# Nanobody edits against the BRCT domain of human DNA nucleotidylexotransferase

The target was the BRCT domain of human DNA nucleotidylexotransferase.

Target sequence: PQDIKFQDLVVFILEKKMGTTRRAFLMELARRKGFRVENELSDSVTHIVAENNSGSDVLEWLQAQKVQVSSQPELLDVSWLIECIRAGKPVEMTGKHQ

Starting nanobody, numbered sequentially along the chain: QVQLQESGGGLVQAGGSLRLSCTTSGRISDDYIISWFRQAPGEEREFVGAIFYSGGITYYADSVKGRFTISRDNAKNTFYLQMNSLKTEDTAVYYCAANESYWDVFRGERLYWGQGTQVTVSS

This is the structural model for those sequences.
């Protein structure tokens, strides 16, 4: 059990267009760096990470889900998460990540 | 600086099993990923599976899930690919590879490659 180091960040990785194996791998990498990564979408999610999905693609996917995410999570490209993993800590979000 | 050597390839009948070995040396640490890829003639290299150098959770391509298992020895310098229930479509050159965990293994980033070992599955 990895201790969570960044308690204000709750990450969900979207499987769509990424694949199950790559998603599971990224989840493990992030968890090893102390990130809280959820298996399933929930109301507590603060960051949604996606690959090969536009912002509108992610929003459309969210509307199809039965779970309401009340706190408007940040929608980010996988590049943000990869940079966080490389840094071992959350990095500043920029336009290239969105 | 990281060196990998595969062994254990050969000819096996469909339905059979084969165990490949990957011996690692050089400057390799717990932050590395050890992975297996394969390449059939005329095709691109295909991800097969991966494990952290330190051990732990293993990851497999859908095409081999349930049939192949990656493990490591207690000495920490040899990794195995156990291939069960082999099919003719598993025929390929199998490569082990390594990179630091923060490089994207699925994109082939900064992989150190072994020389490959041939696996041929006959019907």
């Amino acid at each position: 059990p990895q201790d969570i180091k960044f308690q204000d960040l709750v990450v969900f990785i979207l499987e769509k267009k990424m694949g199950t194996t790559r998603r599971a791998f990224l989840m493990e990498l992030a968890r090893r760096k102390g990130f809280r990564v959820e298996n399933e979408l929930s109301d507590s999610v603060t960051h949604i990470v996606a690959e090969n999905n536009s912002g509108s693609d992610v929003l459309e996917w969210l509307q199809a889900q039965k779970v309401q995410v009340s706190s408007q999570p940040e929608l980010l490209d996988v590049s943000w998460l990869i940079e966080c993993i490389r840094a071992g800590k959350p990095v500043e979000m920029t336009g290239k990540h969105q | 600086q990281v060196q990998l050597q595969e062994s254990g390839g050969g000819l096996v009948q469909a339905g059979g099993s084969l165990r490949l070995s990957c011996t690692t040396s050089g400057r390799i640490s717990d932050d590395y990923i050890i992975s297996w890829f394969r390449q059939a003639p005329g095709e691109e290299r295909e991800f097969v599976g991966a494990i952290f150098y330190s051990g732990g959770i293993t990851y497999y391509a859908d095409s081999v899930k349930g049939r192949f298992t990656i493990s490591r020895d207690n000495a920490k310098n040899t990794f195995y690919l156990q291939m069960n229930s082999l099919k003719t479509e598993d025929t390929a050159v199998y490569y082990c590879a390594a990179n630091e965990s923060y490089w994207d293994v699925f994109r082939g980033e900064r992989l150190y490659w072994g020389q490959g070992t041939q696996v041929t599955v006959s019907s």

All structures and effects described here were computed predictions, and none was confirmed by experiment.

## Y102T + R107K

Y102T + R107K, both in CDR3, left predicted binding about the same. Threonine kept the tyrosine's contact with target R86 and added a backbone hydrogen bond to it. Lysine, like arginine, paired with target E51 while sitting near the positive charge of target R22. Elsewhere, binder Y60 lost a backbone hydrogen bond to target T21, and binder V105 lost contact with target F25. The starting sequence remained the working design.

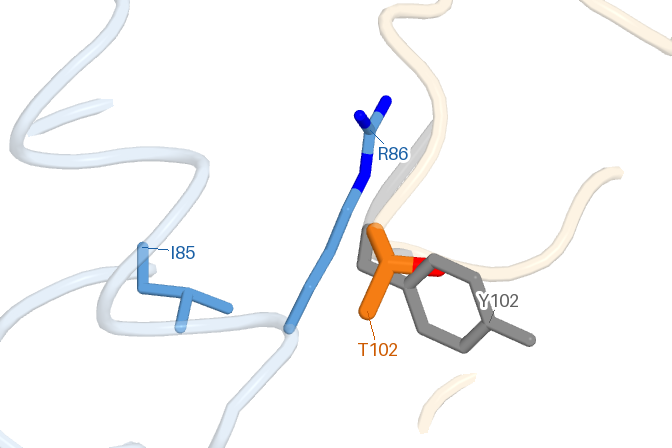
Y102T is shown near target I85 and R86, with the old side chain gray, the new one orange and target residues blue. Dashes in these pictures mark polar contacts in a single prediction; a bond that most other predictions lack is treated as absent in the text.

## Y102S + W103Y

The predicted effect of Y102S + W103Y was neutral. Serine, like threonine, touched target R86 and made a backbone hydrogen bond to it, perhaps offsetting the loss of the ring. The new tyrosine lay against that arginine as the tryptophan had, and binder D104 gained contact with target I82. The pair was not adopted.

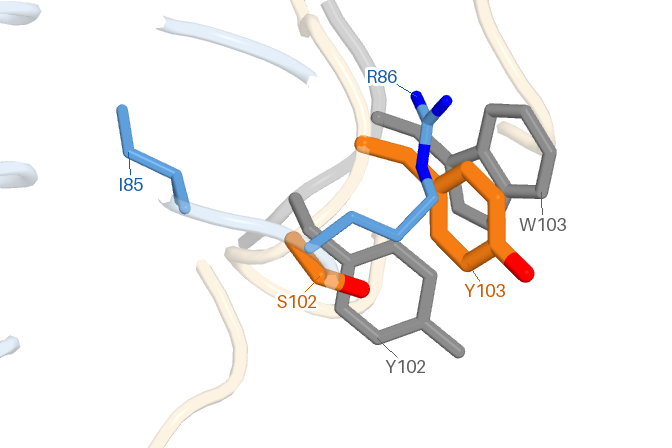
Y102S and W103Y appear with target I85 and R86.

## G56S + I57T

In CDR2, G56S + I57T had a predicted effect that was probably negative. Binder G56 had made no consistent contact, and binder I57 had only grazed target E28. The variant could not be placed reliably, and such sparse contacts did not explain why. Both edits were dropped.

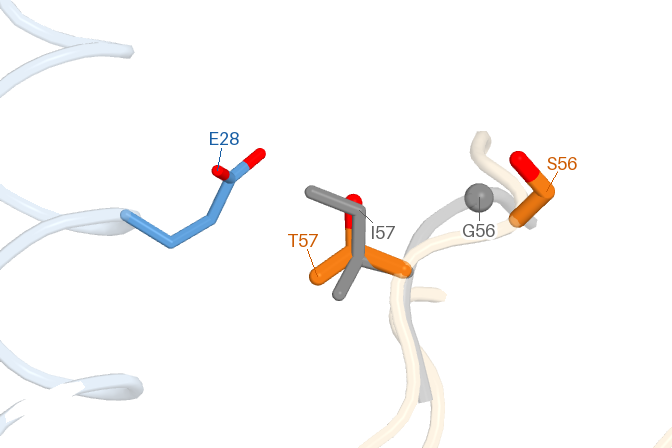
G56S and I57T are drawn with target E28.

## W103Y

On its own, W103Y was predicted to boost binding slightly. The tryptophan had rested against target R86, whereas the smaller tyrosine only brushed it. The hydrogen bond from binder S54 to target R32 also switched to a backbone one. These changes offered no clear reason for the gain, though they suggested that the large indole ring was dispensable. This variant became the working design.

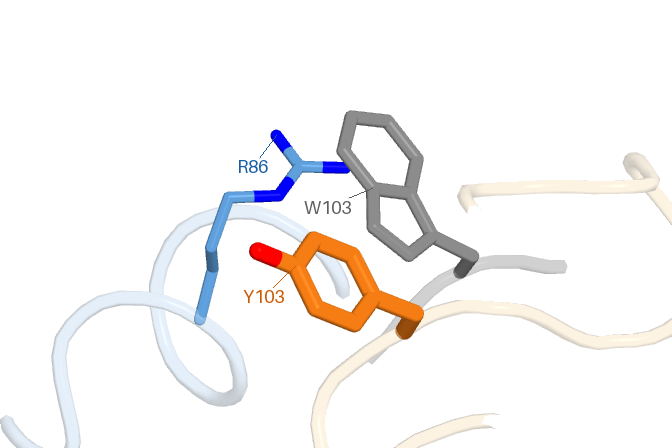
W103Y is shown beside target R86.

## F52I + D104W

F52I + D104W was predicted to diminish binding sharply. In CDR2, binder F52 had nestled against target F25, E28, L29 and R32. In CDR3, binder D104 had formed a salt bridge with target R22 and touched target I82. No dependable binding geometry emerged for the variant. Either losing the flat ring or swapping a small acid for bulky tryptophan could have been responsible, and neither edit was kept.

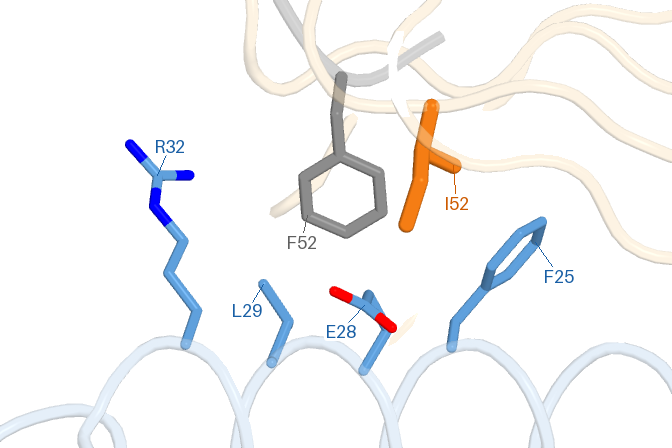
F52I appears among target F25, E28, L29 and R32.

## Y102L

The predicted effect of Y102L was negative. The tyrosine had lain against target I85 and R86, and with leucine the nanobody's placement became uncertain. Since threonine and serine had been tolerated in paired edits, this position may suit a hydroxyl-bearing side chain better than a purely hydrophobic one. Tyrosine stayed.

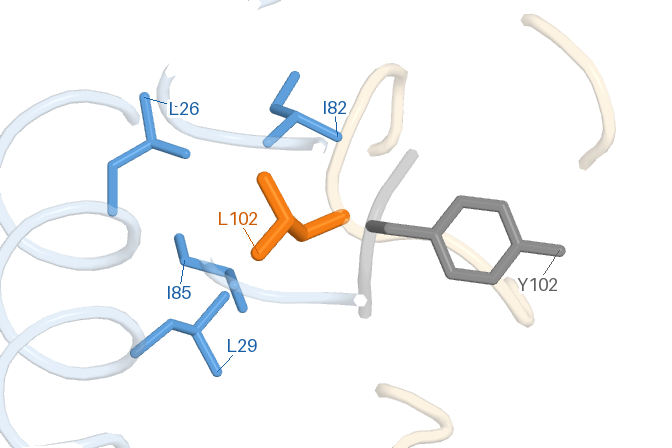
Y102L is shown with target L26, L29, I82 and I85, with the old binder overlaid on the new pose.

## I57S + D104N

Together, I57S + D104N had a positive predicted effect. Serine formed a hydrogen bond to target E28, which isoleucine had only skimmed. Asparagine gave up the salt bridge to target R22 but stayed against that residue. Binder G55 gained a backbone hydrogen bond to target R32, and binder Y59 reached target T21 as binder Y60 let go of it.

A hydroxyl suits an acidic neighbour, and a neutral amide might sit more comfortably than aspartate near target E51, but the contributions were not separated. Both edits entered the working design.

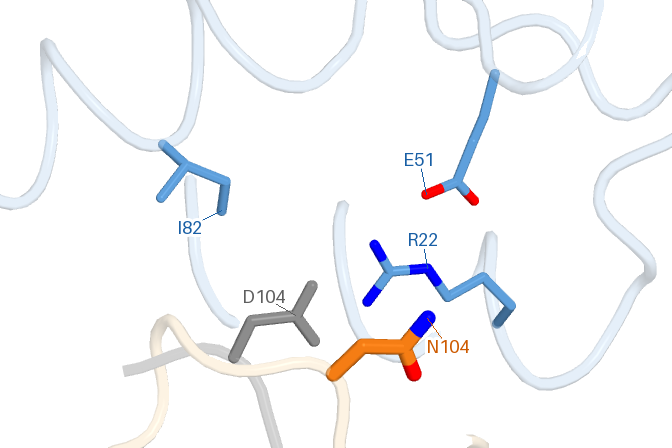
D104N is drawn with target R22, E51 and I82.

## D31Y + Y59N

For D31Y + Y59N, the predicted effect was strongly negative. Binder D31 in CDR1 had made a salt bridge with target K33. Binder Y59 in CDR2 had covered target T21, A24 and F25 and hydrogen-bonded to target E28. The variant had no trustworthy arrangement on the target, plausibly because it lacked the charge, the broad ring or both. It was discarded.

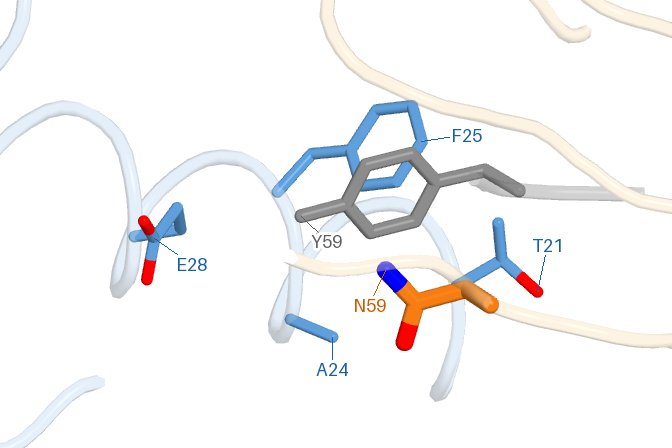
Y59N appears with target T21, A24, F25 and E28.

## Y102T + N104D

Y102T + N104D was predicted to diminish binding. Threonine again made a backbone hydrogen bond to target R86 but lacked the tyrosine's contact with target I82. Aspartate restored the salt bridge to target R22, while binder Y59 lost its contact with target T21 and its hydrogen bond to target E28. Regaining a charge pair was evidently not enough to offset the other changes, and the working design stood.

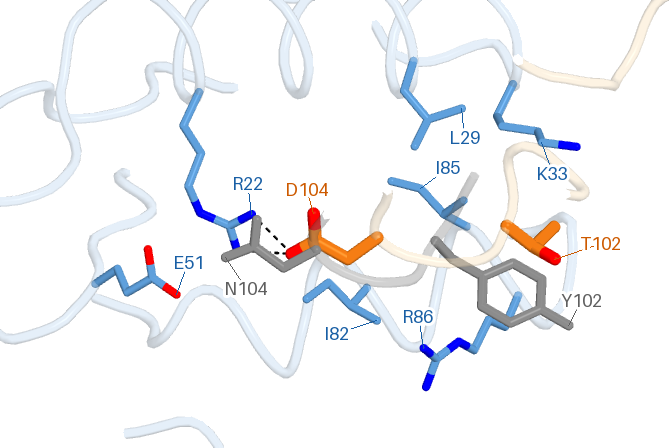
Y102T and N104D are shown with target residues including R22, E51, I82 and R86.

## S101D

The single CDR3 edit S101D had a strongly negative predicted effect. Serine had made only glancing contact with target F25 and L29, and the aspartate variant could not be positioned with confidence. One possible reason was that the short side chain held its charge against this hydrophobic patch. The edit was rejected.

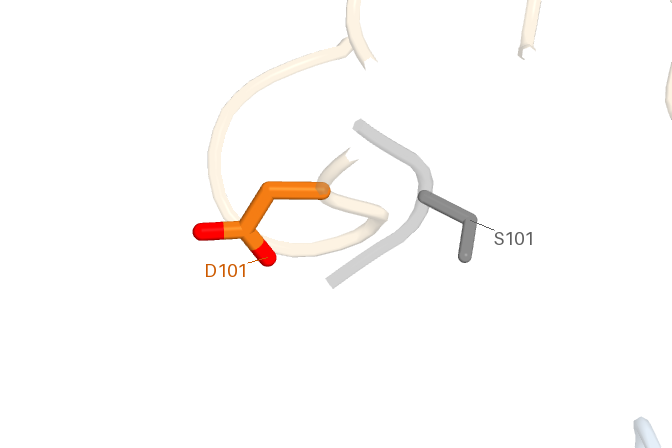
S101D is shown with the old binder overlaid on the new pose and no target residue close enough to draw.

## S101E + R107K

S101E + R107K was predicted to boost binding. Where serine had hardly reached the target, glutamate lay along target L29 and formed a salt bridge with target K33. Neither arginine nor lysine at binder position 107 held a steady contact in this background.

The contacts pointed to glutamate, although it was not tested alone. Being one methylene longer than aspartate, it could plausibly carry its charge past the leucine to the target's lysine. Both edits were carried into the working design.

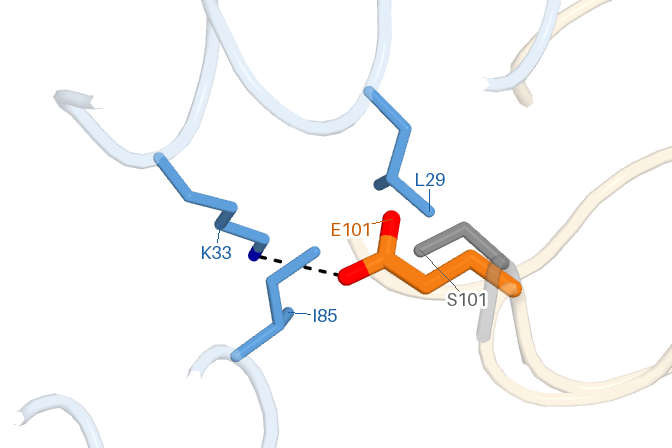
S101E is drawn with target L29, K33 and I85.

## E101Q + N104Q

With E101Q + N104Q, the predicted effect was heavily negative. Binder E101 had engaged target L29 and K33, and binder N104 had leaned on target R22, but the new contacts could not be established. Glutamine preserved the length at position 101 without the charge needed for a salt bridge, and it lengthened the amide at position 104. Either change might have hurt, and both were dropped.

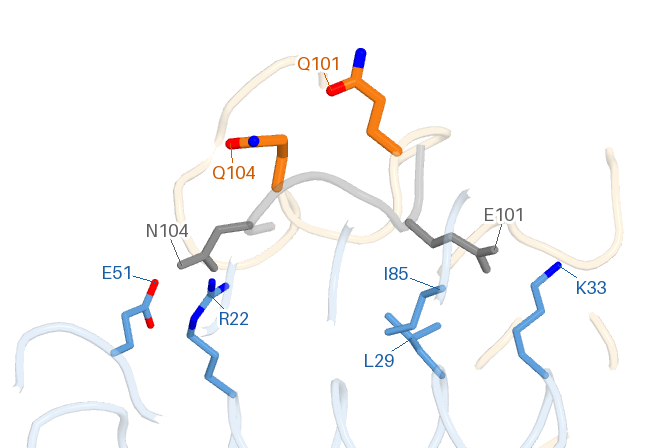
E101Q and N104Q appear with target R22, L29, K33, E51 and I85.

## G56W + N104W

G56W + N104W was predicted to diminish binding greatly. Binder G56 had just grazed target R32, while binder N104 had sat against target R22. No reliable complex was obtained with tryptophans replacing these small residues. Crowding at either site was a plausible cause, as was losing glycine's backbone freedom in CDR2. The working design was unchanged.

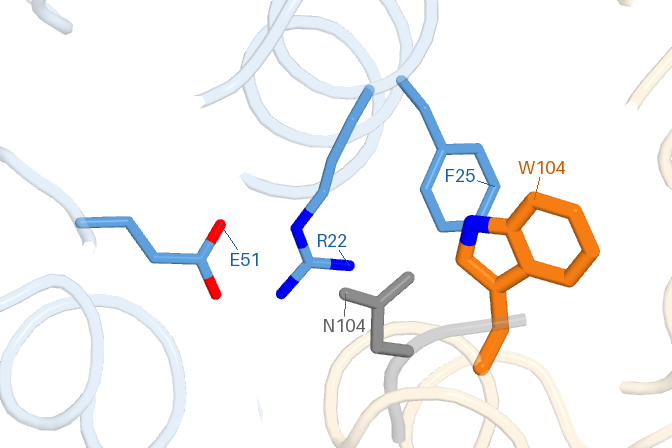
N104W is shown near target R22, F25 and E51.

## E100F + N104W

The predicted effect of E100F + N104W was strongly negative. Binder E100 had lightly touched target R86, and binder N104 had contacted target R22. The variant's placement was unresolved, and it was set aside. Every variant with tryptophan at binder position 104 had fared badly, suggesting limited room, although each had carried a second edit.

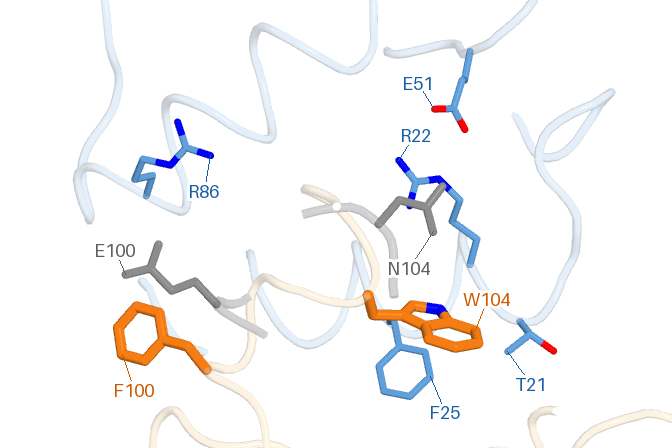
E100F and N104W are drawn with target T21, R22, F25, E51 and R86.

## F52I

Tested alone, F52I was predicted to diminish binding severely. Phenylalanine had spanned target F25, E28, L29 and R32, and isoleucine yielded no convincing bound arrangement. This isolated the importance of binder F52, whose flat ring probably covered the helix face in a way that a shorter, branched side chain could not. Phenylalanine was retained.

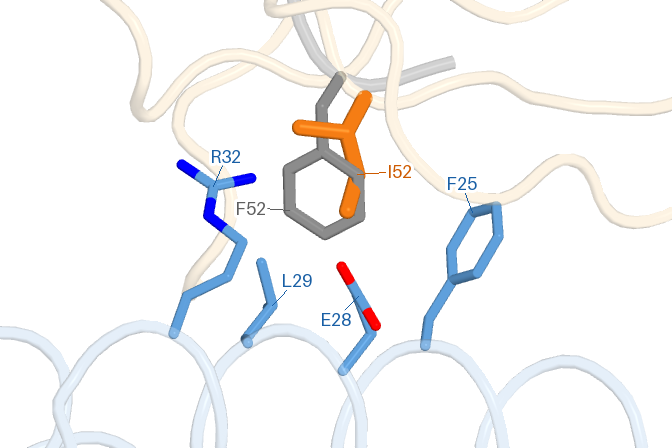
F52I is shown against target F25, E28, L29 and R32.

## E100D

E100D had a large negative predicted effect. Glutamate had made only marginal contact with target R86, yet shortening it without changing its charge left the nanobody's position uncertain. The contacts did not explain so large a loss, though reach or the shape of CDR3 may have mattered. Glutamate stayed.

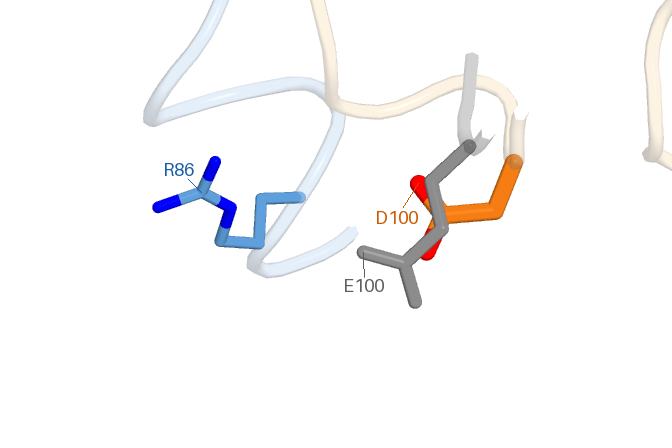
E100D appears beside target R86.

## G56D + E101M

G56D + E101M was predicted to diminish binding by a wide margin. Methionine kept the contact with target L29 but could not form the salt bridge to target K33. Aspartate found no steady partner, although the glycine had been close to target R32. Binder F52 also lost target L29 and R32, and binder G55 lost its backbone hydrogen bond to that arginine. New contacts elsewhere, including binder F47 on target T21, apparently did not compensate. Neither edit was kept.

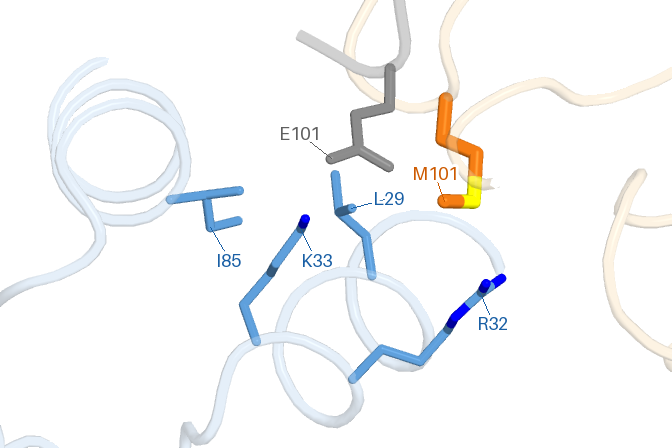
E101M is drawn with target L29, R32, K33 and I85.

## S57L + Y59L

For S57L + Y59L, the predicted effect was very negative. Binder L57 pressed against target E28, which serine by then only brushed, putting a nonpolar group beside an acid. Binder L59 kept the tyrosine's contacts with target T21 and F25 but missed target A24. Either change may have outweighed the new polar links from binder E100 and Y103 to target R86. The variant was rejected.

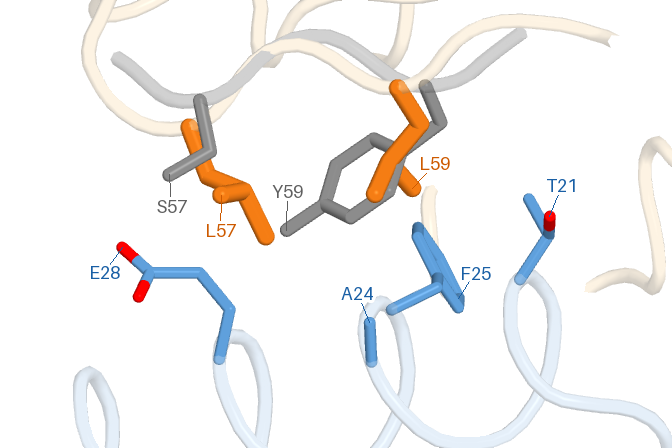
S57L and Y59L appear with target T21, A24, F25 and E28.

## I33T + N104I

I33T + N104I was predicted to diminish binding steeply. In CDR1, threonine still touched target F25, though it offered less hydrophobic surface than isoleucine. Binder I104 kept contact with target R22 and added target L26. Among other shifts, binder G55 lost its backbone hydrogen bond to target R32, and binder Y102 lost target I85. The contacts did not single out either edit, and both were dropped.

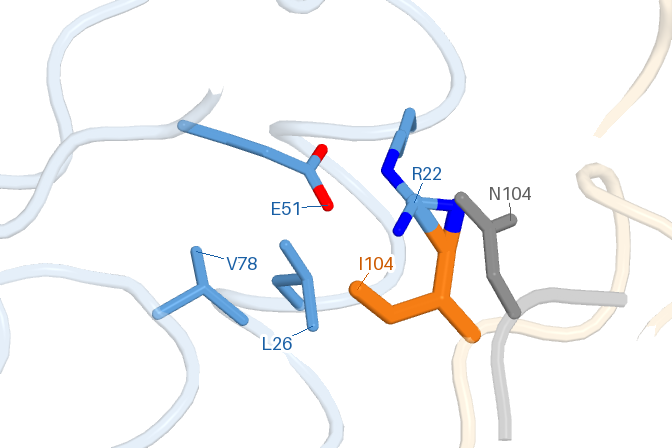
N104I is shown with target R22, L26, E51 and V78.

## I57S + S101E + W103Y + D104N + R107K

The best design overall carried these edits. Together they were predicted to boost binding greatly over the start, with moderate confidence in the modelled interface.

Final nanobody: QVQLQESGGGLVQAGGSLRLSCTTSGRISDDYIISWFRQAPGEEREFVGAIFYSGGSTYYADSVKGRFTISRDNAKNTFYLQMNSLKTEDTAVYYCAANEEYYNVFKGERLYWGQGTQVTVSS

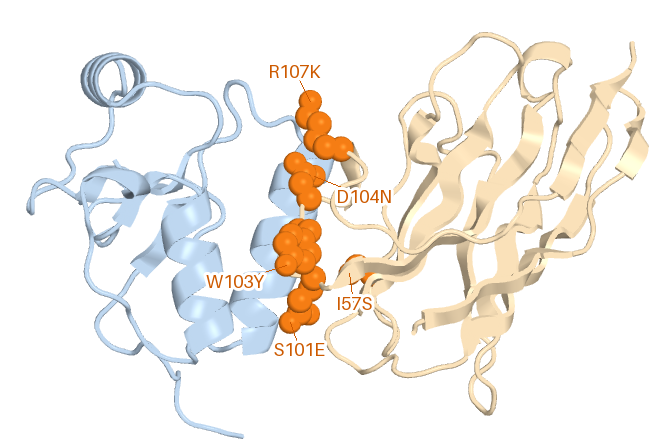
The whole final complex is shown with the target pale blue, the binder pale orange and side chains that differ from the start as orange spheres.

## What the predictions favored

The predictions favored aromatic and hydrophobic cover over the helical surface around target F25, supplied by binder I33, F52, Y59 and F106. The evidence was clearest for the ring of binder F52, while F106 was never edited. Binder Y102 covered a second patch at target I82, I85 and R86.

Around this core, the favored side chains were polar and of particular lengths. Binder S54 and the backbone of G55 hydrogen-bonded to target R32. Glutamate at binder position 101 reached across target L29 to K33, and a compact, neutral asparagine at binder position 104 sat against target R22. That asparagine arrived together with a small serine at binder position 57, near target E28, so their credit was shared. Tyrosine was slightly preferred to tryptophan at binder position 103.

The clearest edits to avoid were F52I, E100D, S101D and Y102L, each predicted to diminish binding on its own. Paired edits also argued, less directly, against replacing binder G56 or Y59, removing the charge of binder E101, or putting a larger or hydrophobic side chain at binder position 104.